Designing a minibinder against epoxyqueuosine reductase QueH

The target is QueH from Bacillota, possibly a single domain of it: MNTNKILLHTCCAPCLVYVHDKLNELSVEFDSYFYNPNIHPILEHKRRLKTLISYTDQFNVKLIVDDEFLQEKWEHGFQCLDCYNIRLEETAKYAKENGYIGFCTTLLVSIYQDHEKIIEICNDLATKYDIEFLYDDFRKGFRQGQDKARQIGLYRQKYCGCINSYNSSKFKDKITWEE

The starting design is a minibinder of 67 residues: NAEEAREELTELIVEYYYDPSKEEFLENLEESPIYKKLMEKLGIEDPEEFRELVDEVWEEVEKEIFQ

Backbone model:
């Protein structure tokens, strides 16, 4: 049923802002796919999801949510490679199982993530699941997307999402934990 | 000294990272009374060299958020 759409793994709303505009410019239809079990603690995971729900509702983007939270894996310490693989594999699998023409990820907007490793993983997964990886280099839009996210009032993260990033963040003391 | 001045700049960037924009932050800093003092402590006379340092420190802060 999704024969004209890609499945877009979406890490957070600010990362989607530029990618959304870029895919529209390219006339590429997509559904947003939230699967980020690596984001800790649970309140931050919920906060990022809530913000994405608000953004996708406001801008008429279809959002598919898998709100799985992997507490046990968090307690053993994620590596960045683990975070890439877990999220991207589920995205490729879901895209194949649900008739999407391909998949992509908002991780490709980051100027601070391992862009080449993300491409490598996505290409391997495309072969594994017999689904197309639709690559574009979104990094030129990183600052534009963050600026627009700020202008429209979206929550913007204060650390990557893993416990290691949380513990080392200069913003740790500025995080409010309320539900 | 220059090390203390760089740390002071880092703390300002952390304080103001989320609002306003980077460009507005820089404009406000360059109009502030602390600008000349920071420039003197850093040993920087060229406003463009100062802007390059702000870019560098801004990236250092961002890496902690996004890496």
């Amino acid at each position: 049923m999704n024969t004209n759409k890609i499945l877009l793994h979406t890490c957070c709303a600010p990362c989607l802002v530029y990618v959304h505009d870029k895919l529209n410019e390219l006339s590429v239809e997509f559904d947003s796919y939230f699967y980020n079990p690596n984001i800790h603690p649970i309140l931050e995971h919920k906060r990022r999801l809530k913000t994405l729900i608000s953004y996708t509702d406001q801008f008429n983007v279809k959002l598919i949510v898998d709100d799985e939270f992997l507490q046990e894996k968090w307690e053993h310490g994620f590596q960045c490679l683990d975070c890439y693989n877990i999220r991207l594999e589920e995205t490729a699998k879901y895209a194949k199982e649900n008739g999407y023409i391909g998949f992509c990820t908002t991780l490709l907007v980051s100027i601070y993530q391992d862009h080449e490793k993300i491409i490598e993983i996505c290409n391997d997964l495309a072969t594994k699941y017999d689904i197309e990886f639709l690559y574009d280099d979104f990094r030129k839009g990183f600052r534009q997307g963050q600026d627009k996210a700020r202008q429209i009032g979206l929550y913007r993260q204060k650390y990557c999402g893993c416990i290691n990033s949380y513990n080392s963040s200069k913003f740790k003391d500025k995080i409010t934990w309320e539900e | 000294n220059a090390e203390e001045a760089r740390e002071e700049l880092t703390e300002l960037i952390v304080e103001y990272y989320y609002d306003p924009s980077k460009e507005e932050f820089l404009e406000n800093l360059e109009e502030s009374p602390i600008y000349k003092k920071l420039m003197e402590k850093l040993g920087i006379e060229d406003p463009e060299e100062f802007r390059e340092l702000v870019d560098e420190v801004w990236e250092e802060v961002e890496k902690e958020i996004f890496q």

The site on the target is built from loops and parts of helices. It is rich in positive charge, with Arg143, Arg150, Arg156, Lys158, Lys170 and Lys174, and it includes the aromatic residues Tyr112, Phe142 and Phe171. Recall that arginine and lysine offer both a charged tip for salt bridges and a hydrocarbon stem for packing.

All structures and outcomes here are computed predictions, and none has been tested in the laboratory. Each mutant is made from, and compared with, the best design so far, called the template. The first template is the starting design, which cannot be placed on the target with confidence.

1. Glu64Thr improves predicted binding. The binder now takes up a defined position, in which Thr64, in its fourth helix, rests against target Ser169 and Lys170 and hydrogen bonds to the backbone of Lys170. A glutamate might seem the natural partner for a lysine, but a short side chain with a hydroxyl is probably better suited to approaching this loop's main chain. The mutant becomes the template.

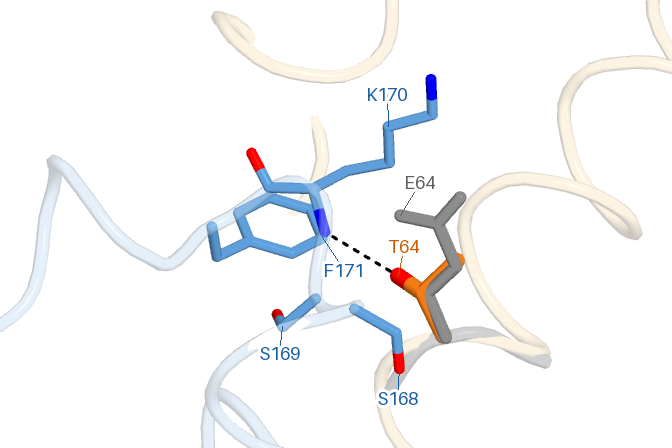
Glu64Thr is shown beside target Ser168, Ser169, Lys170 and Phe171, with the old side chain gray, the new one orange and the target's residues blue. In every panel, a dashed line is a polar contact in that particular model; only those that persist from model to model count as bonds in the text.

2. With Tyr18Asp and Ile65Ala together, predicted binding is improved. In the binder's first helix, Tyr18 lies against target Arg156, Lys158 and Phe171, whereas Asp18 forms salt bridges with Arg156 and Lys158. In the fourth helix, Ala65 keeps the isoleucine's contacts with target Lys158, Phe171 and Cys160, and exchanges packing against Gln157 for a hydrogen bond from its own backbone. Binder Tyr17 also engages target Arg156, and binder Gln67 bonds to the backbone of target Tyr112, although binder Glu15 loses its salt bridge to target Lys174. Charge pairing and reduced bulk may both help, but their effects cannot be separated. Both swaps are carried forward.

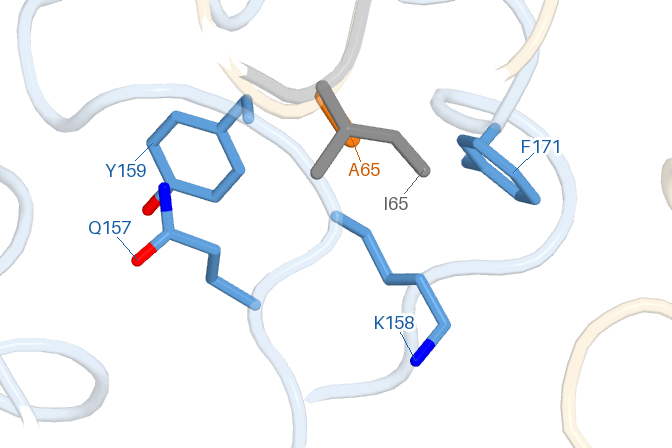
Ile65Ala is shown with target Gln157, Lys158, Tyr159 and Phe171.

3. The reversal Thr64Glu greatly reduces predicted binding. Without the threonine's packing and its hydrogen bond to the backbone of target Lys170, the binder again has no reliable placement. Evidently its Asp18 and Ala65 cannot compensate for glutamate here, and Thr64 stays.

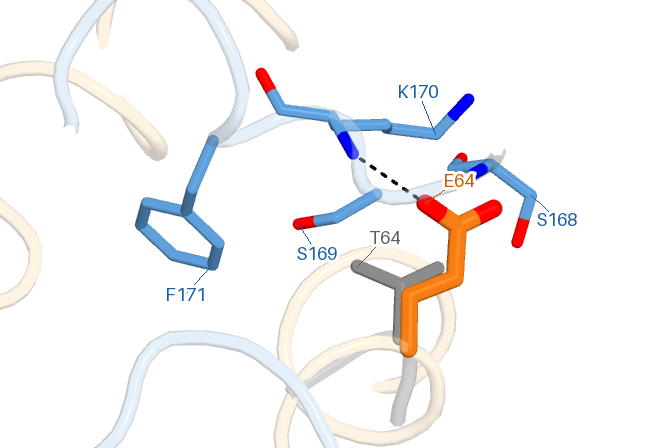
Thr64Glu is shown with target Ser168, Ser169, Lys170 and Phe171.

4. For Ser21Thr combined with Glu62Ala, predicted binding is sharply reduced, and no convincing complex emerges. In the template, the binder's loop residue Ser21 only grazes target Arg150. Its Glu62, in the fourth helix, hydrogen bonds to target Tyr112, packs against Tyr112 and Phe142, and forms a salt bridge with Arg143. Alanine offers neither that reach nor that charge, making it the likelier cause, though this pair does not prove it. Neither swap is kept.

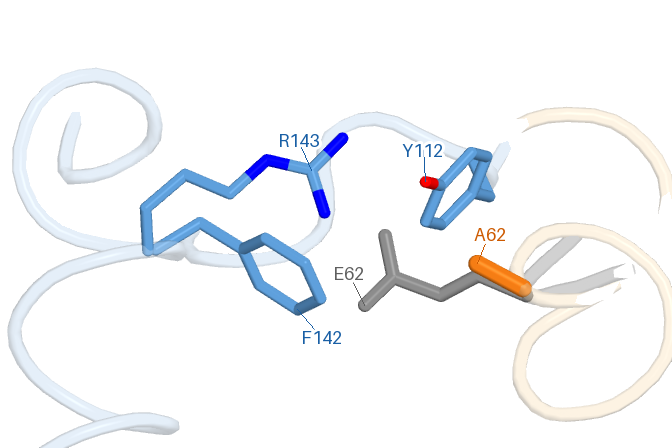
Glu62Ala is shown with target Tyr112, Phe142 and Arg143.

5. Glu15Tyr brings a large reduction in predicted binding. Binder Glu15, in the first helix, makes only marginal contact with target Lys174, yet the mutant has no dependable bound position. Removing a negative charge near a basic surface may matter, but the contacts do not explain so large an effect. The template stands.

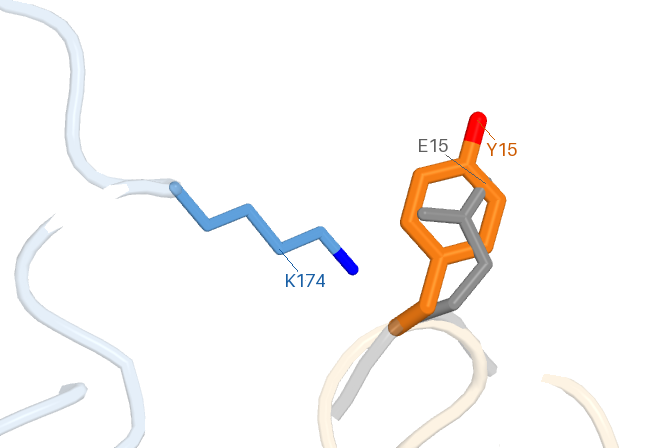
Glu15Tyr is laid onto the template's pose beside target Lys174.

6. When Thr64Asn is paired with Ala65Lys, predicted binding is greatly reduced. The binder can no longer be placed with confidence. In the template these neighbors hold close to the target's main chain, Thr64 bonding to it at Lys170 and Ala65 at Cys160. Asparagine may not reproduce the hydroxyl's geometry, while lysine brings length and positive charge next to target Lys158. Either could be responsible, and both are dropped.

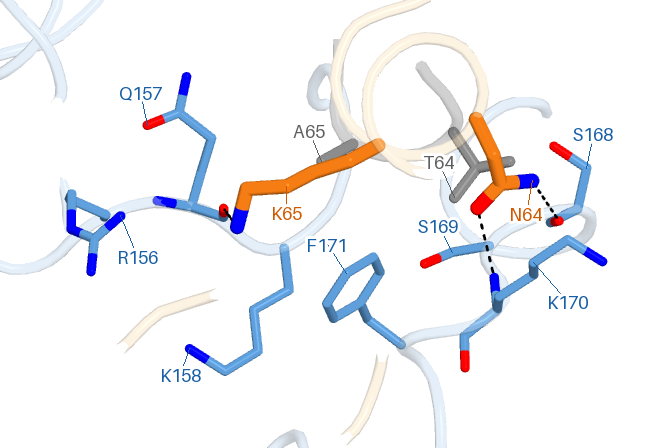
Thr64Asn and Ala65Lys are shown with target Arg156 to Lys158 and Ser168 to Phe171.

7. Asp18Trp with Lys63Trp reduces predicted binding. Binder Trp18 gives up the salt bridges and lies against target Arg156, Lys158 and Phe171, much as the original tyrosine does. The contacts that binder Tyr17 and Gln67 gain in mutant 2 disappear, and the bridge from binder Glu15 to target Lys174 returns. Position 63, in the fourth helix, touches target Tyr112 with either side chain. This pattern suggests that charge serves position 18 better than aromatic surface, although the swap is not tested alone. The template is retained.

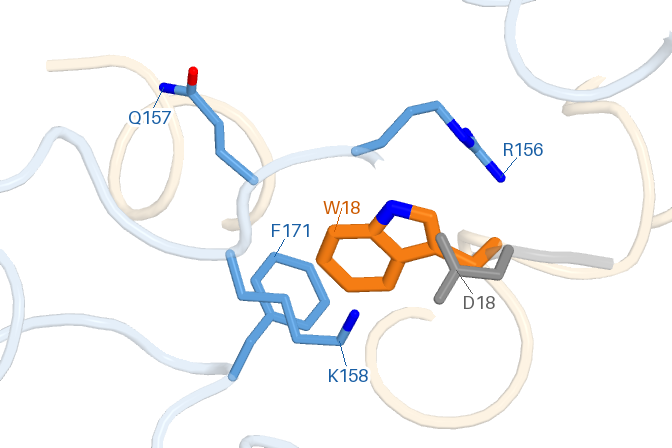
Asp18Trp is shown with target Arg156, Gln157, Lys158 and Phe171.

8. After Glu15Trp, predicted binding is much reduced. As with tyrosine, replacing a glutamate that hardly reaches target Lys174 leaves the complex uncertain. Both swaps remove a charge and add a large ring, so we cannot tell which change matters. The binder keeps Glu15.

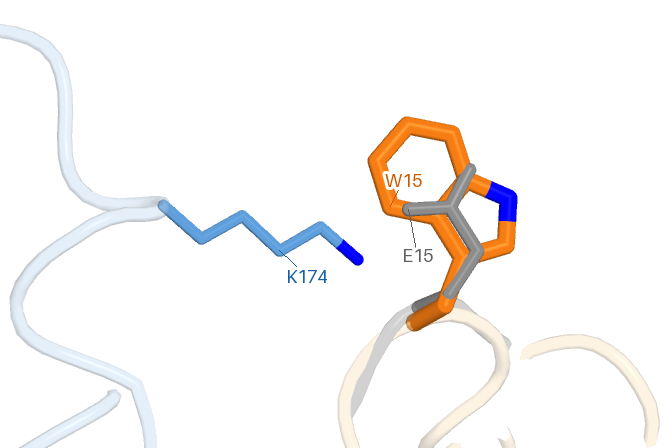
Glu15Trp is laid onto the template's pose beside target Lys174.

9. Val61Ile leaves predicted binding essentially unchanged. Either residue, in the binder's fourth helix, packs against target Lys170 and Phe171, though in the mutant binder Gln67 no longer rests on target Tyr112. Both side chains are branched and hydrophobic, and the extra carbon seems to be accommodated without adding anything. The template keeps Val61.

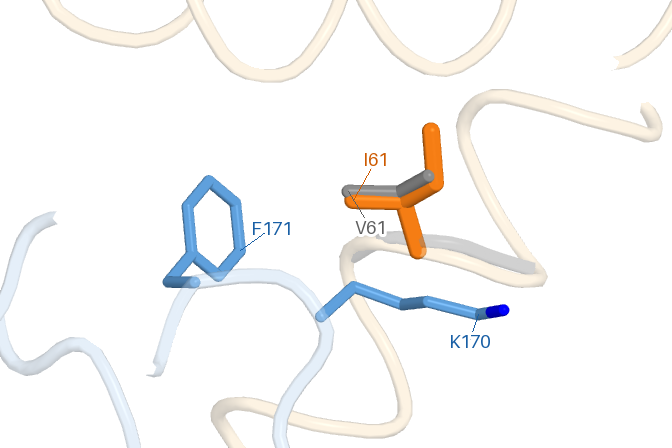
Val61Ile is shown with target Lys170 and Phe171.

10. With Tyr17Glu, predicted binding is greatly reduced, and no trustworthy placement remains. Binder Tyr17, in the first helix, hydrogen bonds to target Arg156 and lies against both Arg156 and Phe171. Glutamate could in principle pair with the arginine, but it probably cannot replace the ring's packing. A basic site does not reward an acid at every position, and Tyr17 stays.

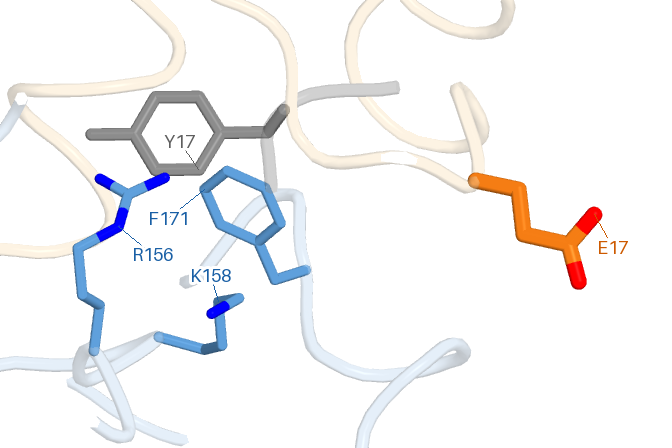
Tyr17Glu is laid onto the template's pose with target Arg156, Lys158 and Phe171.

11. Glu59Met gives improved predicted binding. In the binder's fourth helix, Glu59 only brushes target Tyr112, while Met59 packs against it. Methionine is flexible and nonpolar, and often sits well on aromatic rings, which plausibly accounts for the gain. This mutant becomes the template.

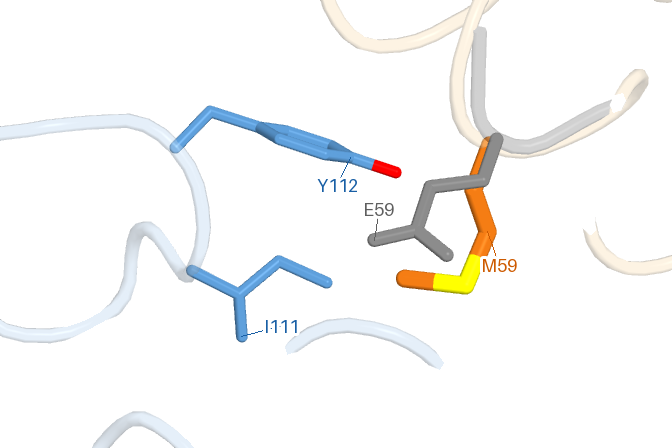
Glu59Met is shown with target Ile111 and Tyr112.

12. Glu62Val sharply reduces predicted binding, leaving no well-defined complex. Valine is short and nonpolar, and cannot supply the glutamate's hydrogen bond to target Tyr112 or its salt bridge with Arg143. This single swap shows that position 62 is sensitive in its own right, and it supports our suspicion of Glu62Ala in mutant 4. The binder keeps Glu62.

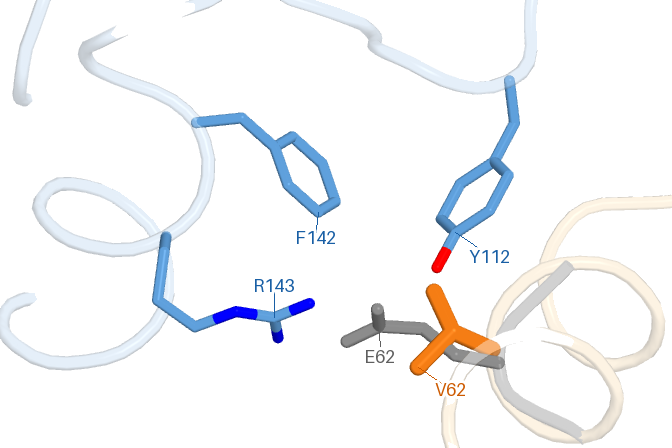
Glu62Val is laid onto the template's pose with target Tyr112, Phe142 and Arg143.

13. For Tyr17Ile, predicted binding is reduced. Binder Ile17 still touches target Phe171, and its backbone hydrogen bonds to Arg150 as well as Arg156. However, it does not pack against Arg156, and binder Val14 loses its packing against target Lys174. The loss is milder than with glutamate, suggesting that a hydrophobic side chain does part of the job and the tyrosine ring does more. The swap is discarded.

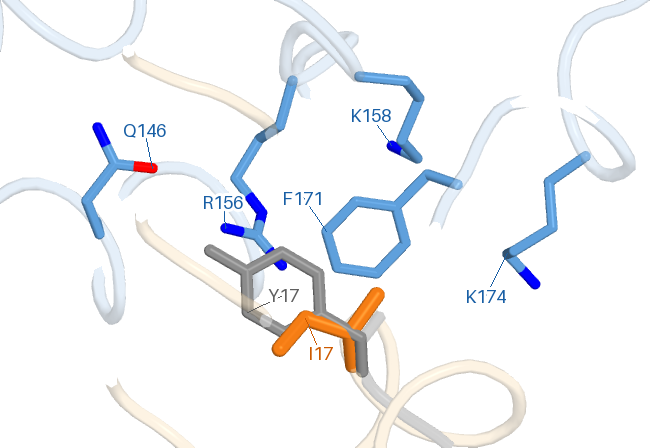
Tyr17Ile is shown with target Gln146, Arg156, Lys158, Phe171 and Lys174.

14. Val14Phe causes a large reduction in predicted binding. Binder Val14, in the first helix, nestles among target Lys170, Phe171 and Lys174, whereas the mutant cannot be reliably positioned. Since both residues are hydrophobic, size or shape is the likely problem: the ring may not fit where valine does. Val14 is retained.

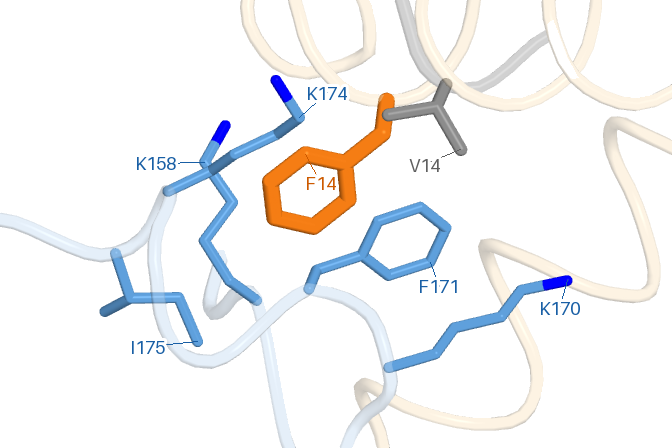
Val14Phe is shown with target Lys158, Lys170, Phe171, Lys174 and Ile175.

15. Asp18Glu and Ala65Phe together leave predicted binding greatly reduced, with no credible bound arrangement. Glutamate preserves the charge that pairs with target Arg156 and Lys158, though at a longer reach. Phenylalanine is the more drastic change, because the backbone of binder Ala65 hydrogen bonds to target Gln157, Tyr159 and Cys160, and a bulky ring could force the chains apart. That reading also fits the mutant carrying Ala65Lys, but neither isolates position 65. The template stays as it is.

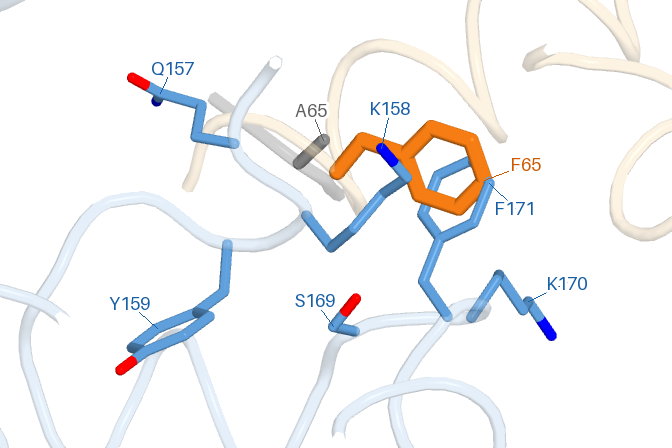
Ala65Phe is laid onto the template's pose with target Gln157 to Tyr159 and Ser169 to Phe171.

16. With Pro20Leu and Lys22Phe, predicted binding is improved. In the binder's second helix, Lys22 holds a positive charge close to target Arg143, while Phe22 packs against that arginine. Arg143 also changes its salt bridge partner from binder Glu62 to binder Asp55. Loop position 20 scarcely reaches target Arg150 with either residue. Replacing repulsion with packing is the likeliest explanation, though removing a proline could also relax the loop. Both swaps are kept.

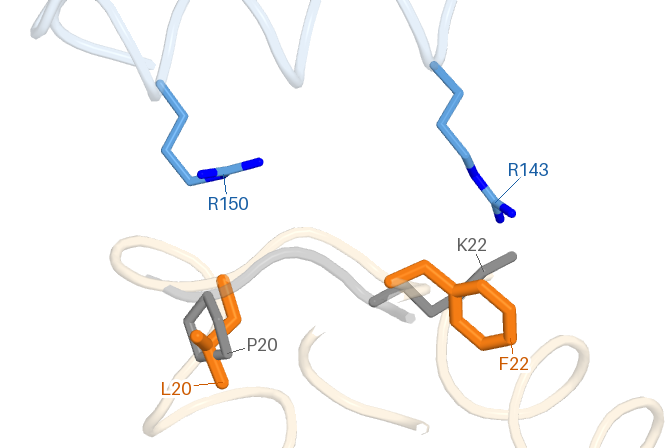
Lys22Phe and Pro20Leu are shown with target Arg143 and Arg150.

Mutant 16 is the best design overall, carrying Tyr18Asp, Pro20Leu, Lys22Phe, Glu59Met, Glu64Thr and Ile65Ala. Its predicted binding is greatly improved over the start, and its interface is modelled with confidence.

Its sequence is: NAEEAREELTELIVEYYDDLSFEEFLENLEESPIYKKLMEKLGIEDPEEFRELVDEVWMEVEKTAFQ

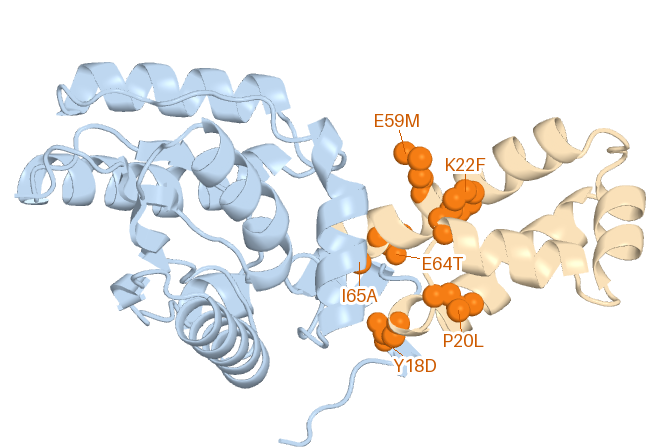
The whole final complex is shown with the target pale blue, the binder pale orange and the side chains that differ from the start as orange spheres.

The predictions favor a binder whose fourth helix ends close against the target's loops. Position 64 does best with threonine, which bonds to the backbone of target Lys170. Position 65 appears to need a small residue such as alanine, although the evidence comes only from paired swaps. Around target Tyr112 and Phe142, glutamate is favored at binder position 62, with the untested Phe66 packing alongside. Methionine is preferred to glutamate at 59, though its packing on Tyr112 is not evident in the final complex, and either valine or isoleucine serves at 61.

On the binder's first helix, the favored set is a compact hydrophobic residue at 14, glutamate at 15, tyrosine at 17 and probably aspartate at 18, facing target Arg156 and Lys158. Near target Arg143, phenylalanine at binder position 22 is favored together with leucine at 20. The predictions argue against large rings at 14 and 15, glutamate at 17 or 64, and small nonpolar residues at 62. Less directly, they also argue against bulk at 65 and positive charge at 22.